Side-chain swaps in a minibinder against a nucleotidyltransferase family protein

The site on this alphaproteobacterial nucleotidyltransferase family protein posed a mixed chemical problem. Exposed aromatic rings needed nonpolar cover, glycines left backbone near the surface, and the rim carried both positive and negative charges. Structures and binding outcomes alike were predictions drawn from modeled interfaces, and none was measured.

Target sequence: MQRETAIAVIRSHEAELKELGAVSVALFGSTARGEAGPNSDVDVAVRLDERFRGFYAFGALDRIKLRLTELLKVNVDVIPEPSEPGPLKTAIDKDRQFAF

Starting binder, 82 residues: QYSLYDRLGELWRKFKERLGSALEEVMRRHDGVEVPDSEELRRLERFIDKLSRILEENYGKSDPEAFLRLIEEEFDRFIASQ

Computed backbone of the complex, before any changes:
């Protein structure tokens, strides 16, 4: 999926995604770098509202993943921010392209 | 090589498969959405709150395998009590 298309779709559903708990949503990975094919998975980093702690965070992320997959019509992998230190966090920090 | 985060996500999916729409109702109530109140919903809510406290107290602080076993044991106990 093209980066600009993914961002436009996500942004057009900002109010709904915020109701699901997403304070911010950003692309990372191949879609964010403009290197994704039309059916590539879309990698998304999400900062959750503070009320989603413990297992409620996993519930919120699961709902956001399902909704984004419906909206973008490709598989979406959702990673919470702030993420654990390591190569994944470094990649997100480098590639991040905010939809909102 | 699976992170603790990935392992907990897998447990959440197992919970969802077993608990079905009841878990979604708990999430909606946590969001502040009005859902029909019931004893079953309140029991599940208390269980998720309990697991969330265990997670917060142990995440990144102890042996991940022992912690995951604790979470799975609590889930099995909850299911057996239904």
């Amino acid at each position: 999926m093209q980066r600009e298309t993914a961002i436009a779709v996500i942004r057009s559903h900002e109010a709904e995604l915020k109701e699901l708990g997403a304070v911010s949503v950003a692309l990372f990975g191949s879609t964010a770098r403009g290197e994704a094919g039309p059916n590539s998975d879309v990698d998304v980093a999400v900062r959750l509202d503070e009320r989603f702690r413990g297992f409620y965070a996993f519930g919120a992320l699961d709902r956001i993943k399902l909704r984004l997959t419906e909206l973008l019509k490709v598989n979406v992998d959702v990673i919470p921010e702030p993420s654990e230190p390591g190569p994944l966090k470094t990649a997100i920090d480098k590639d991040r392209q905010f939809a909102f | 090589q699976y992170s603790l985060y990935d392992r907990l996500g897998e447990l959440w999916r197992k919970f969802k498969e077993r608990l079905g729409s009841a878990l979604e109702e708990v999430m909606r109530r946590h969001d502040g959405v009005e859902v029909p109140d019931s004893e079953e919903l309140r029991r599940l809510e208390r269980f998720i709150d309990k697991l969330s406290r265990i997670l917060e107290e142990n995440y990144g602080k102890s042996d991940p395998e022992a912690f995951l076993r604790l979470i799975e044991e609590e889930f099995d106990r909850f299911i057996a009590s239904q």

Each step swapped binder residues in the reference, meaning the best design up to that point, and was compared with it. Swaps were carried forward only where stated.

Step 1. Y5L+Y59R replaced Tyr5, which lay against target Phe58, Leu61 and Pro80 from helix 1, and the loop residue Tyr59, which hydrogen-bonded to target Glu84. Predicted binding was much weaker. No reliable complex emerged. Leucine may have been too small to span that nonpolar patch, although the swaps were not separated.

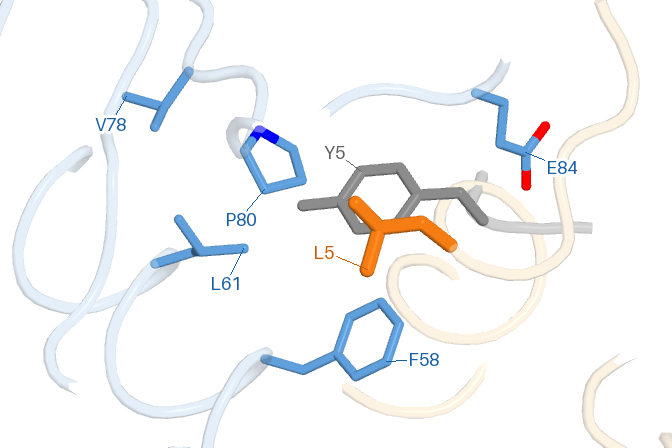
Y5L overlaid on the earlier pose near target Phe58, Leu61 and Pro80, with the old side chain gray, the new one orange and target residues blue. In every panel, a dashed line is a polar contact in that particular model; the description keeps to bonds found in a majority of the models.

Step 2. E24Q+S52F changed Glu24 in helix 1, which had no lasting target contact, and Ser52 in helix 2, which sat against target Gly54 and hydrogen-bonded to the Phe55 backbone. Predicted affinity decreased sharply. The binder could not be placed with confidence, plausibly because phenylalanine lacked the hydroxyl and crowded a close approach to the backbone.

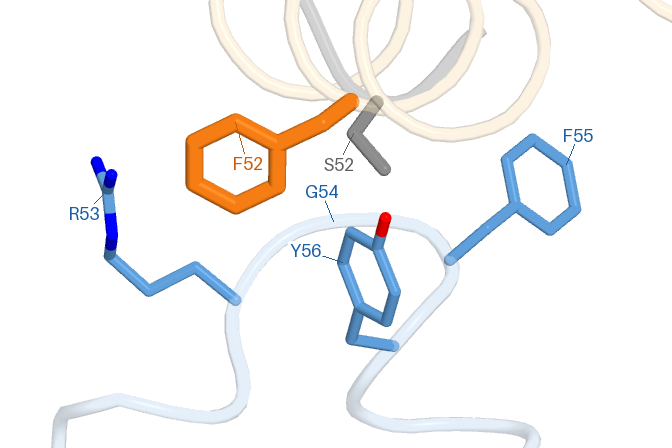
S52F overlaid on the earlier pose beside target Gly54 and Phe55.

Step 3. F15T+D31E altered two helix 1 residues: Phe15 rested on target Phe55, while Asp31 touched target Phe52 and formed salt bridges with Arg51 and Arg63. Predicted binding was about the same. Thr15 only grazed the target ring, and Glu31 lost the Arg51 bridge. Binder Leu11 and Ile48 gained contact with Phe55 as Leu8 and Ile71 lost it, suggesting that its cover could rearrange.

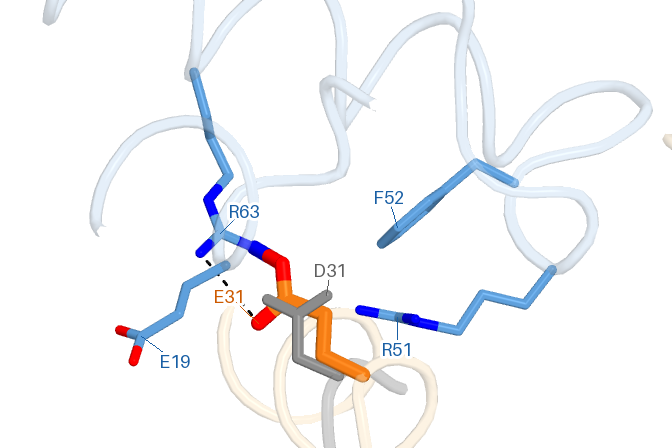
D31E with target Arg51, Phe52 and Arg63.

Step 4. S3F+E24Q replaced Ser3, which brushed target Glu84 from the N-terminal loop, and the noncontacting Glu24. Predicted affinity hardly moved. Neither new residue engaged the target, although binder Tyr2 reached target Ile79 and Leu88. This tolerance of Gln24 implicated Phe52 of the binder in step 2.

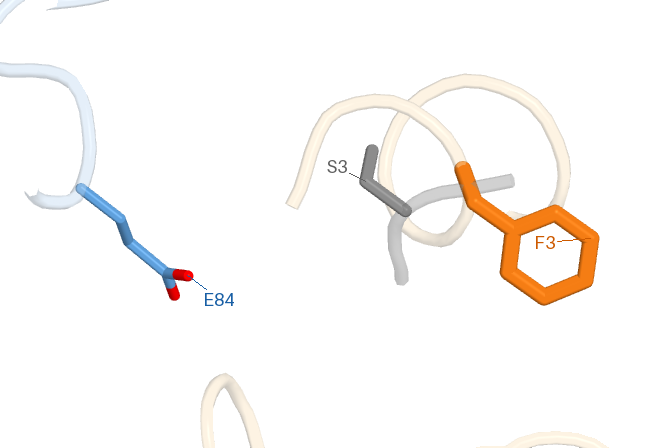
S3F near target Glu84.

Step 5. F15V+S52F removed the Phe15 ring from target Phe55 and the Ser52 hydroxyl from that residue's backbone. By the model, the variant was far less likely to bind. It had no dependable pose. Since threonine had been tolerated at position 15, bulk at position 52 was again the likelier cause.

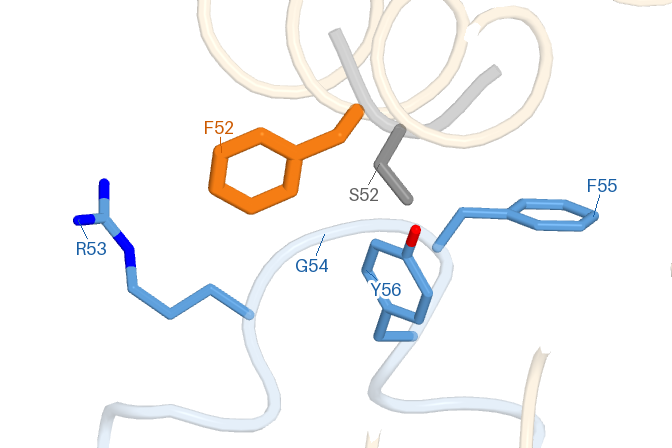
S52F beside target Gly54, Phe55 and Tyr56.

Step 6. I48L+S52P changed Ile48, which leaned on target Tyr56 from helix 2, and the hydrogen-bonding Ser52. The pair was expected to hurt binding severely. The model settled on no clear arrangement. Proline offered no hydrogen-bond donor and may have distorted the helix, though a leucine effect could not be excluded.

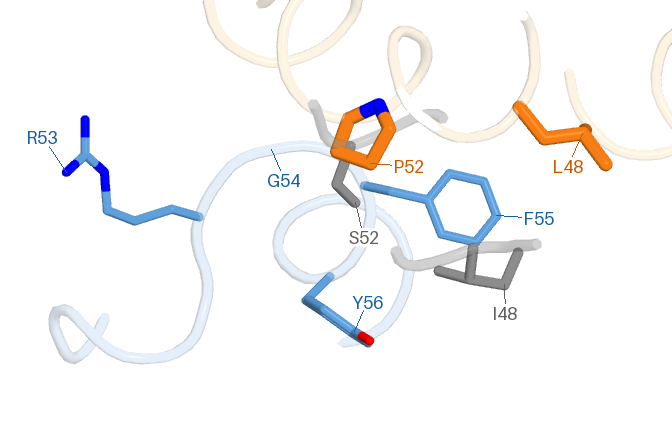
I48L+S52P near target Gly54, Phe55 and Tyr56.

Step 7. H30R+S52T exchanged Ser52 and the helix 1 residue His30, which touched target Phe52 and Tyr56 and hydrogen-bonded to the Arg51 backbone. Predicted binding was stronger, and the variant became the reference. Arg30 kept those contacts and added a hydrogen bond from its own backbone to target Arg51. Thr52 retained serine's interactions and also met target Arg53, while binder Trp12 gained a hydrogen bond to target Asp62. Threonine's methyl group may have filled space without sacrificing the hydroxyl, but neither swap was tested alone.

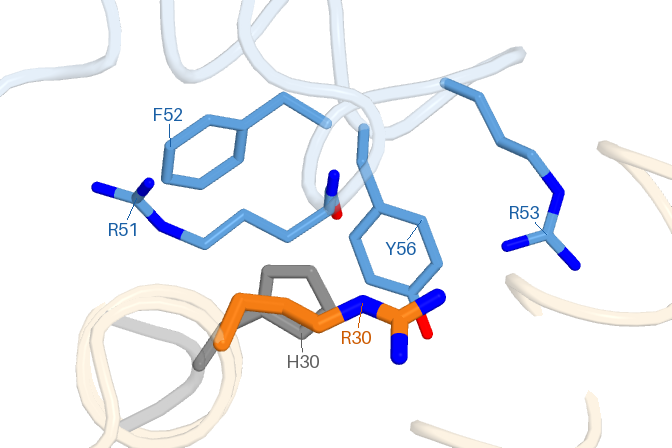
H30R with target Arg51, Phe52 and Tyr56.

Step 8. L8H+E56R replaced Leu8, which contacted target Phe55 and Phe58 from helix 1, and Glu56, which formed a salt bridge from helix 2 to target Arg53. Predicted affinity fell steeply. No trustworthy pose was found. Turning an attractive charge pair into two neighboring arginines was a plausible cause.

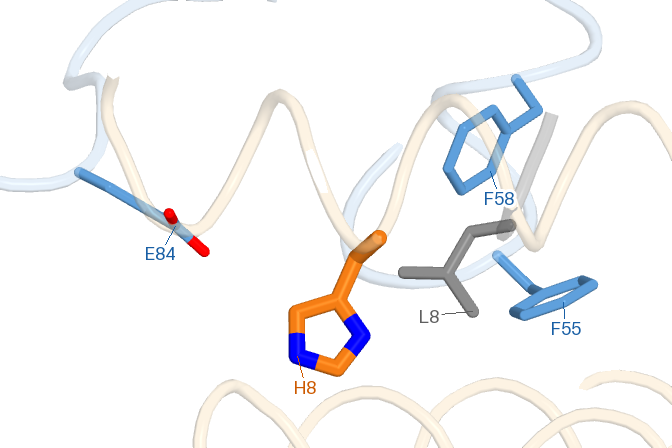
L8H overlaid on the earlier pose near target Phe55 and Phe58.

Step 9. L4I+L8H changed Leu4, at the edge of target Glu84, and Leu8, on the two target phenylalanines. The model predicted essentially unchanged binding. Ile4 reached target Phe58, and His8 met Phe58, Leu61 and Lys65 and hydrogen-bonded to the Val78 backbone. These gains perhaps offset lost polar links to target Asp62 and the Arg51 backbone. Histidine could thus be accommodated, pointing to E56R in step 8.

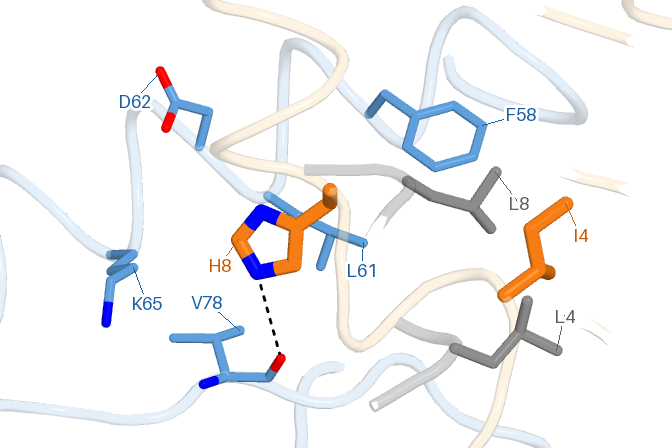
L4I+L8H near target Phe58, Leu61, Lys65 and Val78, with the old binder overlaid on the new pose.

Step 10. D31N+E45Y replaced Asp31, paired with target Arg51 and Arg63, and Glu45, which skimmed target Tyr56 from helix 2. Binding was expected neither to gain nor to suffer. Asn31 touched target Phe52 and hydrogen-bonded to the Glu19 backbone, while Tyr45 settled against target Tyr56. The lost salt bridges were apparently dispensable or compensated.

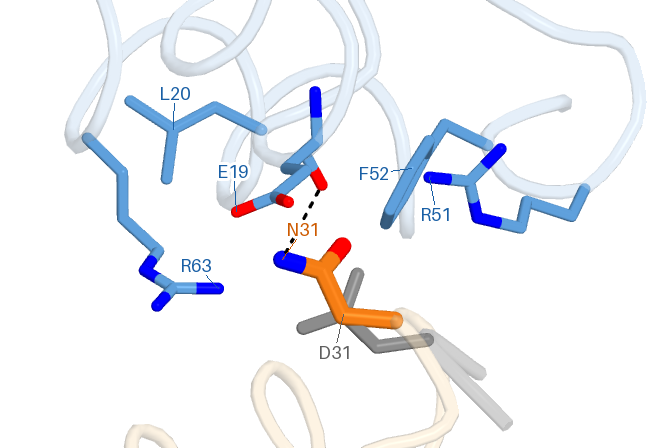
D31N with target Glu19, Arg51, Phe52 and Arg63.

Step 11. R46A+Y59R changed Arg46, a helix 2 residue without a stable target partner, and Tyr59, which touched and hydrogen-bonded to target Glu84. Predicted affinity stayed level. Neither replacement held a contact, despite arginine's charge complementing the glutamate. The Tyr59 bond therefore seemed optional, making Y5L the stronger suspect in step 1.

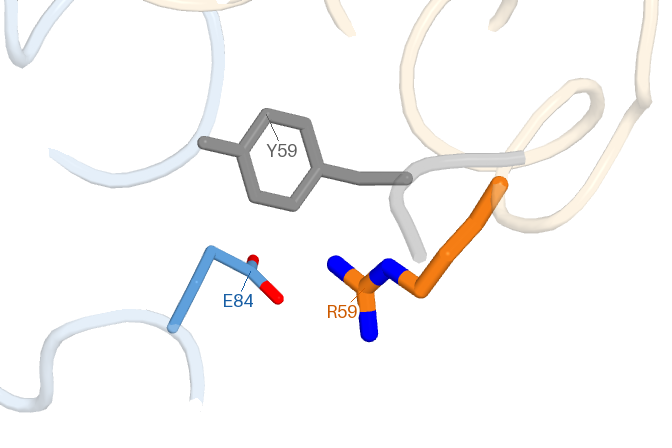
Y59R near target Glu84.

Step 12. D31G+F47V removed the Asp31 carboxylate from target Arg51 and Arg63 and shortened Phe47, a helix 2 residue with no consistent target contact. Predicted affinity increased, so both swaps entered the reference. The Gly31 backbone hydrogen-bonded to target Arg51, binder Glu24 took over the Arg63 salt bridge, and Val47 remained uninvolved. Glycine may have eased the fit at the end of helix 1, although valine could have acted through the binder's own packing.

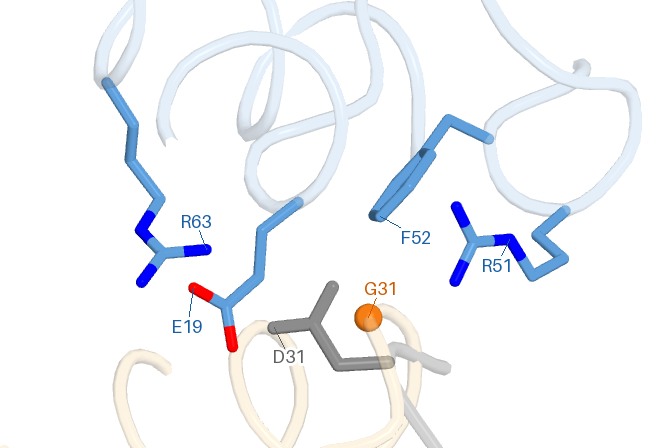
D31G with target Arg51, Phe52 and Arg63.

Step 13. Y2S+L55I replaced Tyr2, which had no persistent contact from the N-terminal loop, and Leu55, which lay on target Gly54 from helix 2. The model found this variant more likely to bind, and it became the reference. Ser2 made no lasting contact, whereas Ile55 covered both target Gly54 and Phe55. Isoleucine's branching may have suited that surface, but its contribution was not isolated.

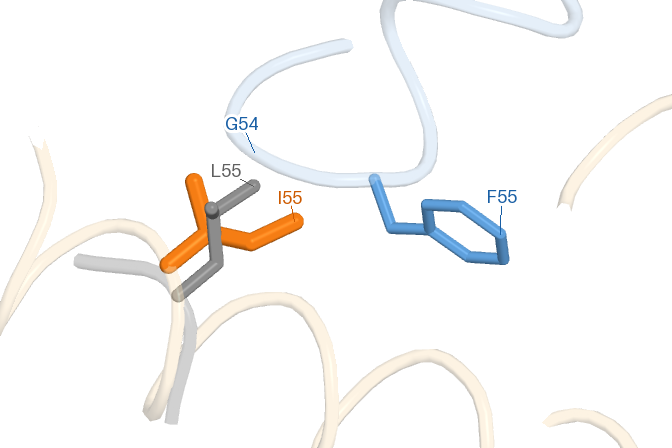
L55I against target Gly54 and Phe55.

Step 14. L11I+R28Y altered two helix 1 residues, Leu11 on target Phe55 and Arg28 at the fringe of target Arg63. Predicted binding remained comparable. Ile11 preserved the ring contact. Tyr28 lay along Arg63, and the binder's Met27 backbone hydrogen-bonded to that arginine, but the Glu24 salt bridge disappeared, suggesting an even trade.

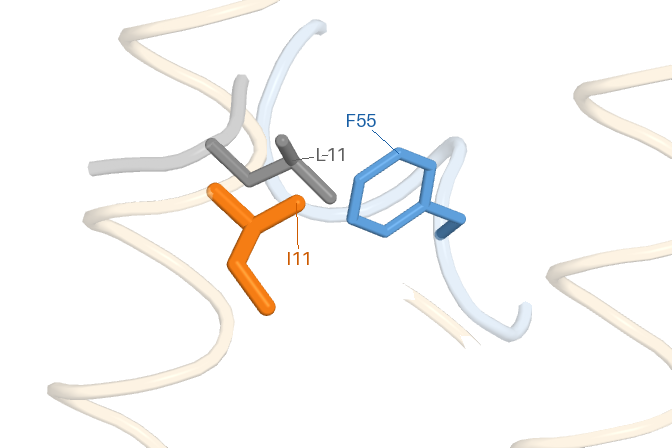
L11I against target Phe55.

Step 15. G9R+G32Y added side chains at Gly9 in helix 1 and Gly32 in the following loop, which lightly touched target Phe58 and Arg51, respectively. Predicted binding weakened greatly. Arg9 came close to the like-charged target Lys65, and Tyr32 made only marginal contact. Binder Leu11 lost target Phe55, and Met27 shifted from target Phe52 and Gly59 to Tyr56. Repulsion, lost loop flexibility or both could have been responsible.

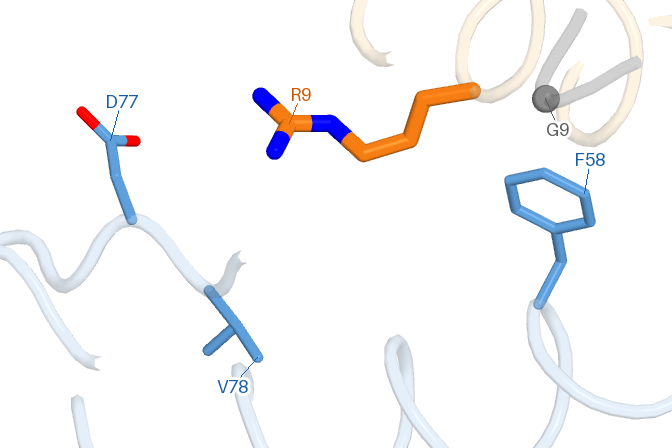
G9R near target Phe58, Asp77 and Val78.

Step 16. R30H+I55T replaced Ile55, on target Gly54 and Phe55, and Arg30, which bonded to the target Arg51 backbone and touched Arg51, Phe52 and Tyr56. Predicted affinity showed no clear change. His30 kept those interactions without placing a positive charge near target Arg53, while Thr55 retained only Gly54. Either the effects canceled or both positions allowed some latitude.

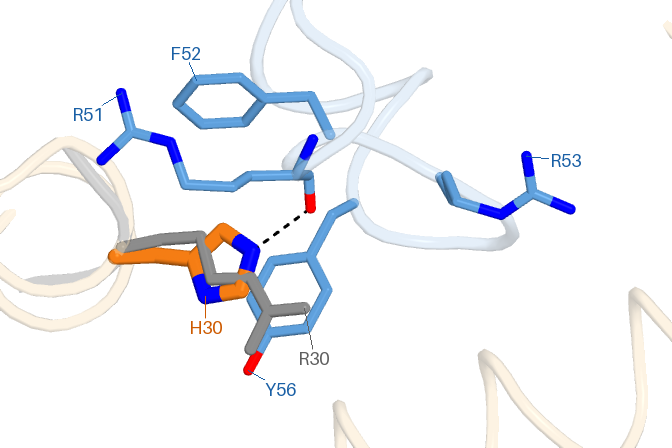
R30H with target Arg51, Phe52, Arg53 and Tyr56.

Step 17. R30K+T52D changed Arg30, with those same partners, and Thr52, which touched target Arg53 and Gly54 and bonded to the Phe55 backbone. These swaps were expected to hurt binding substantially. Lys30 kept its packing but lost the bond to the target Arg51 backbone. Asp52 kept its hydrogen bond but lost its packing, and binder Ile48, Ile55 and Glu56 each lost a contact. Placing a carboxylate in this tight spot was probably costly, though lysine may have contributed.

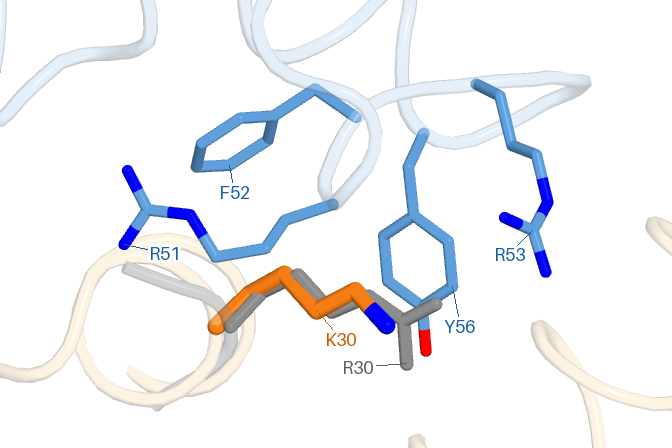
R30K with target Arg51, Phe52, Arg53 and Tyr56.

The best design was the step 13 reference, carrying Y2S+H30R+D31G+F47V+S52T+L55I. Its interface was modeled with confidence, and its predicted binding was far stronger than that of the starting binder.

Final binder: QSSLYDRLGELWRKFKERLGSALEEVMRRRGGVEVPDSEELRRLERVIDKLTRIIEENYGKSDPEAFLRLIEEEFDRFIASQ

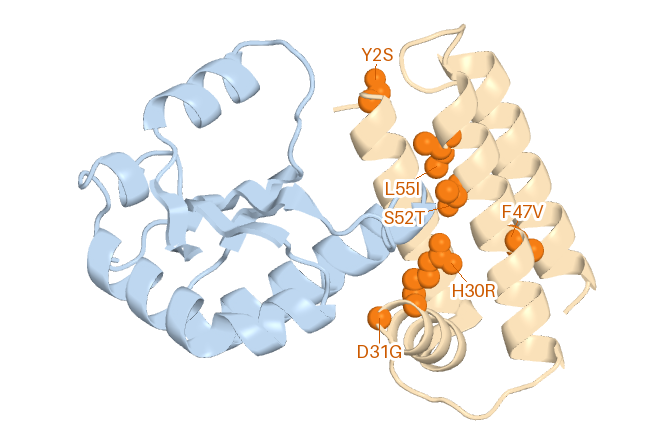
The final complex, with the target pale blue, the binder pale orange and side chains differing from the start shown as orange spheres.

The predictions favored nonpolar cover for the target's aromatic rings. Binder Tyr5, Leu8 and Trp12 covered Phe58; Leu11, Trp12, Phe15, Ile48, Leu51 and Ile55 surrounded Phe55; and Met27 lay across Phe52, Gly59 and Ala60. Within this layer, Tyr5 appeared worth preserving, while positions 8, 11, 15 and 55 tolerated substitutions.

Beside the target backbone, the model preferred a small hydroxyl residue at binder position 52, arginine or histidine at 30, and glycine at 31. At the rim, binder Glu56, Lys16 and Glu24 complemented target Arg53, Asp62 and Arg63, respectively, with Glu56 seemingly the least expendable. Judging from paired swaps, the predictions argued against phenylalanine, proline or aspartate at binder position 52, arginine at 56, and replacing Gly9 and Gly32 together with large residues.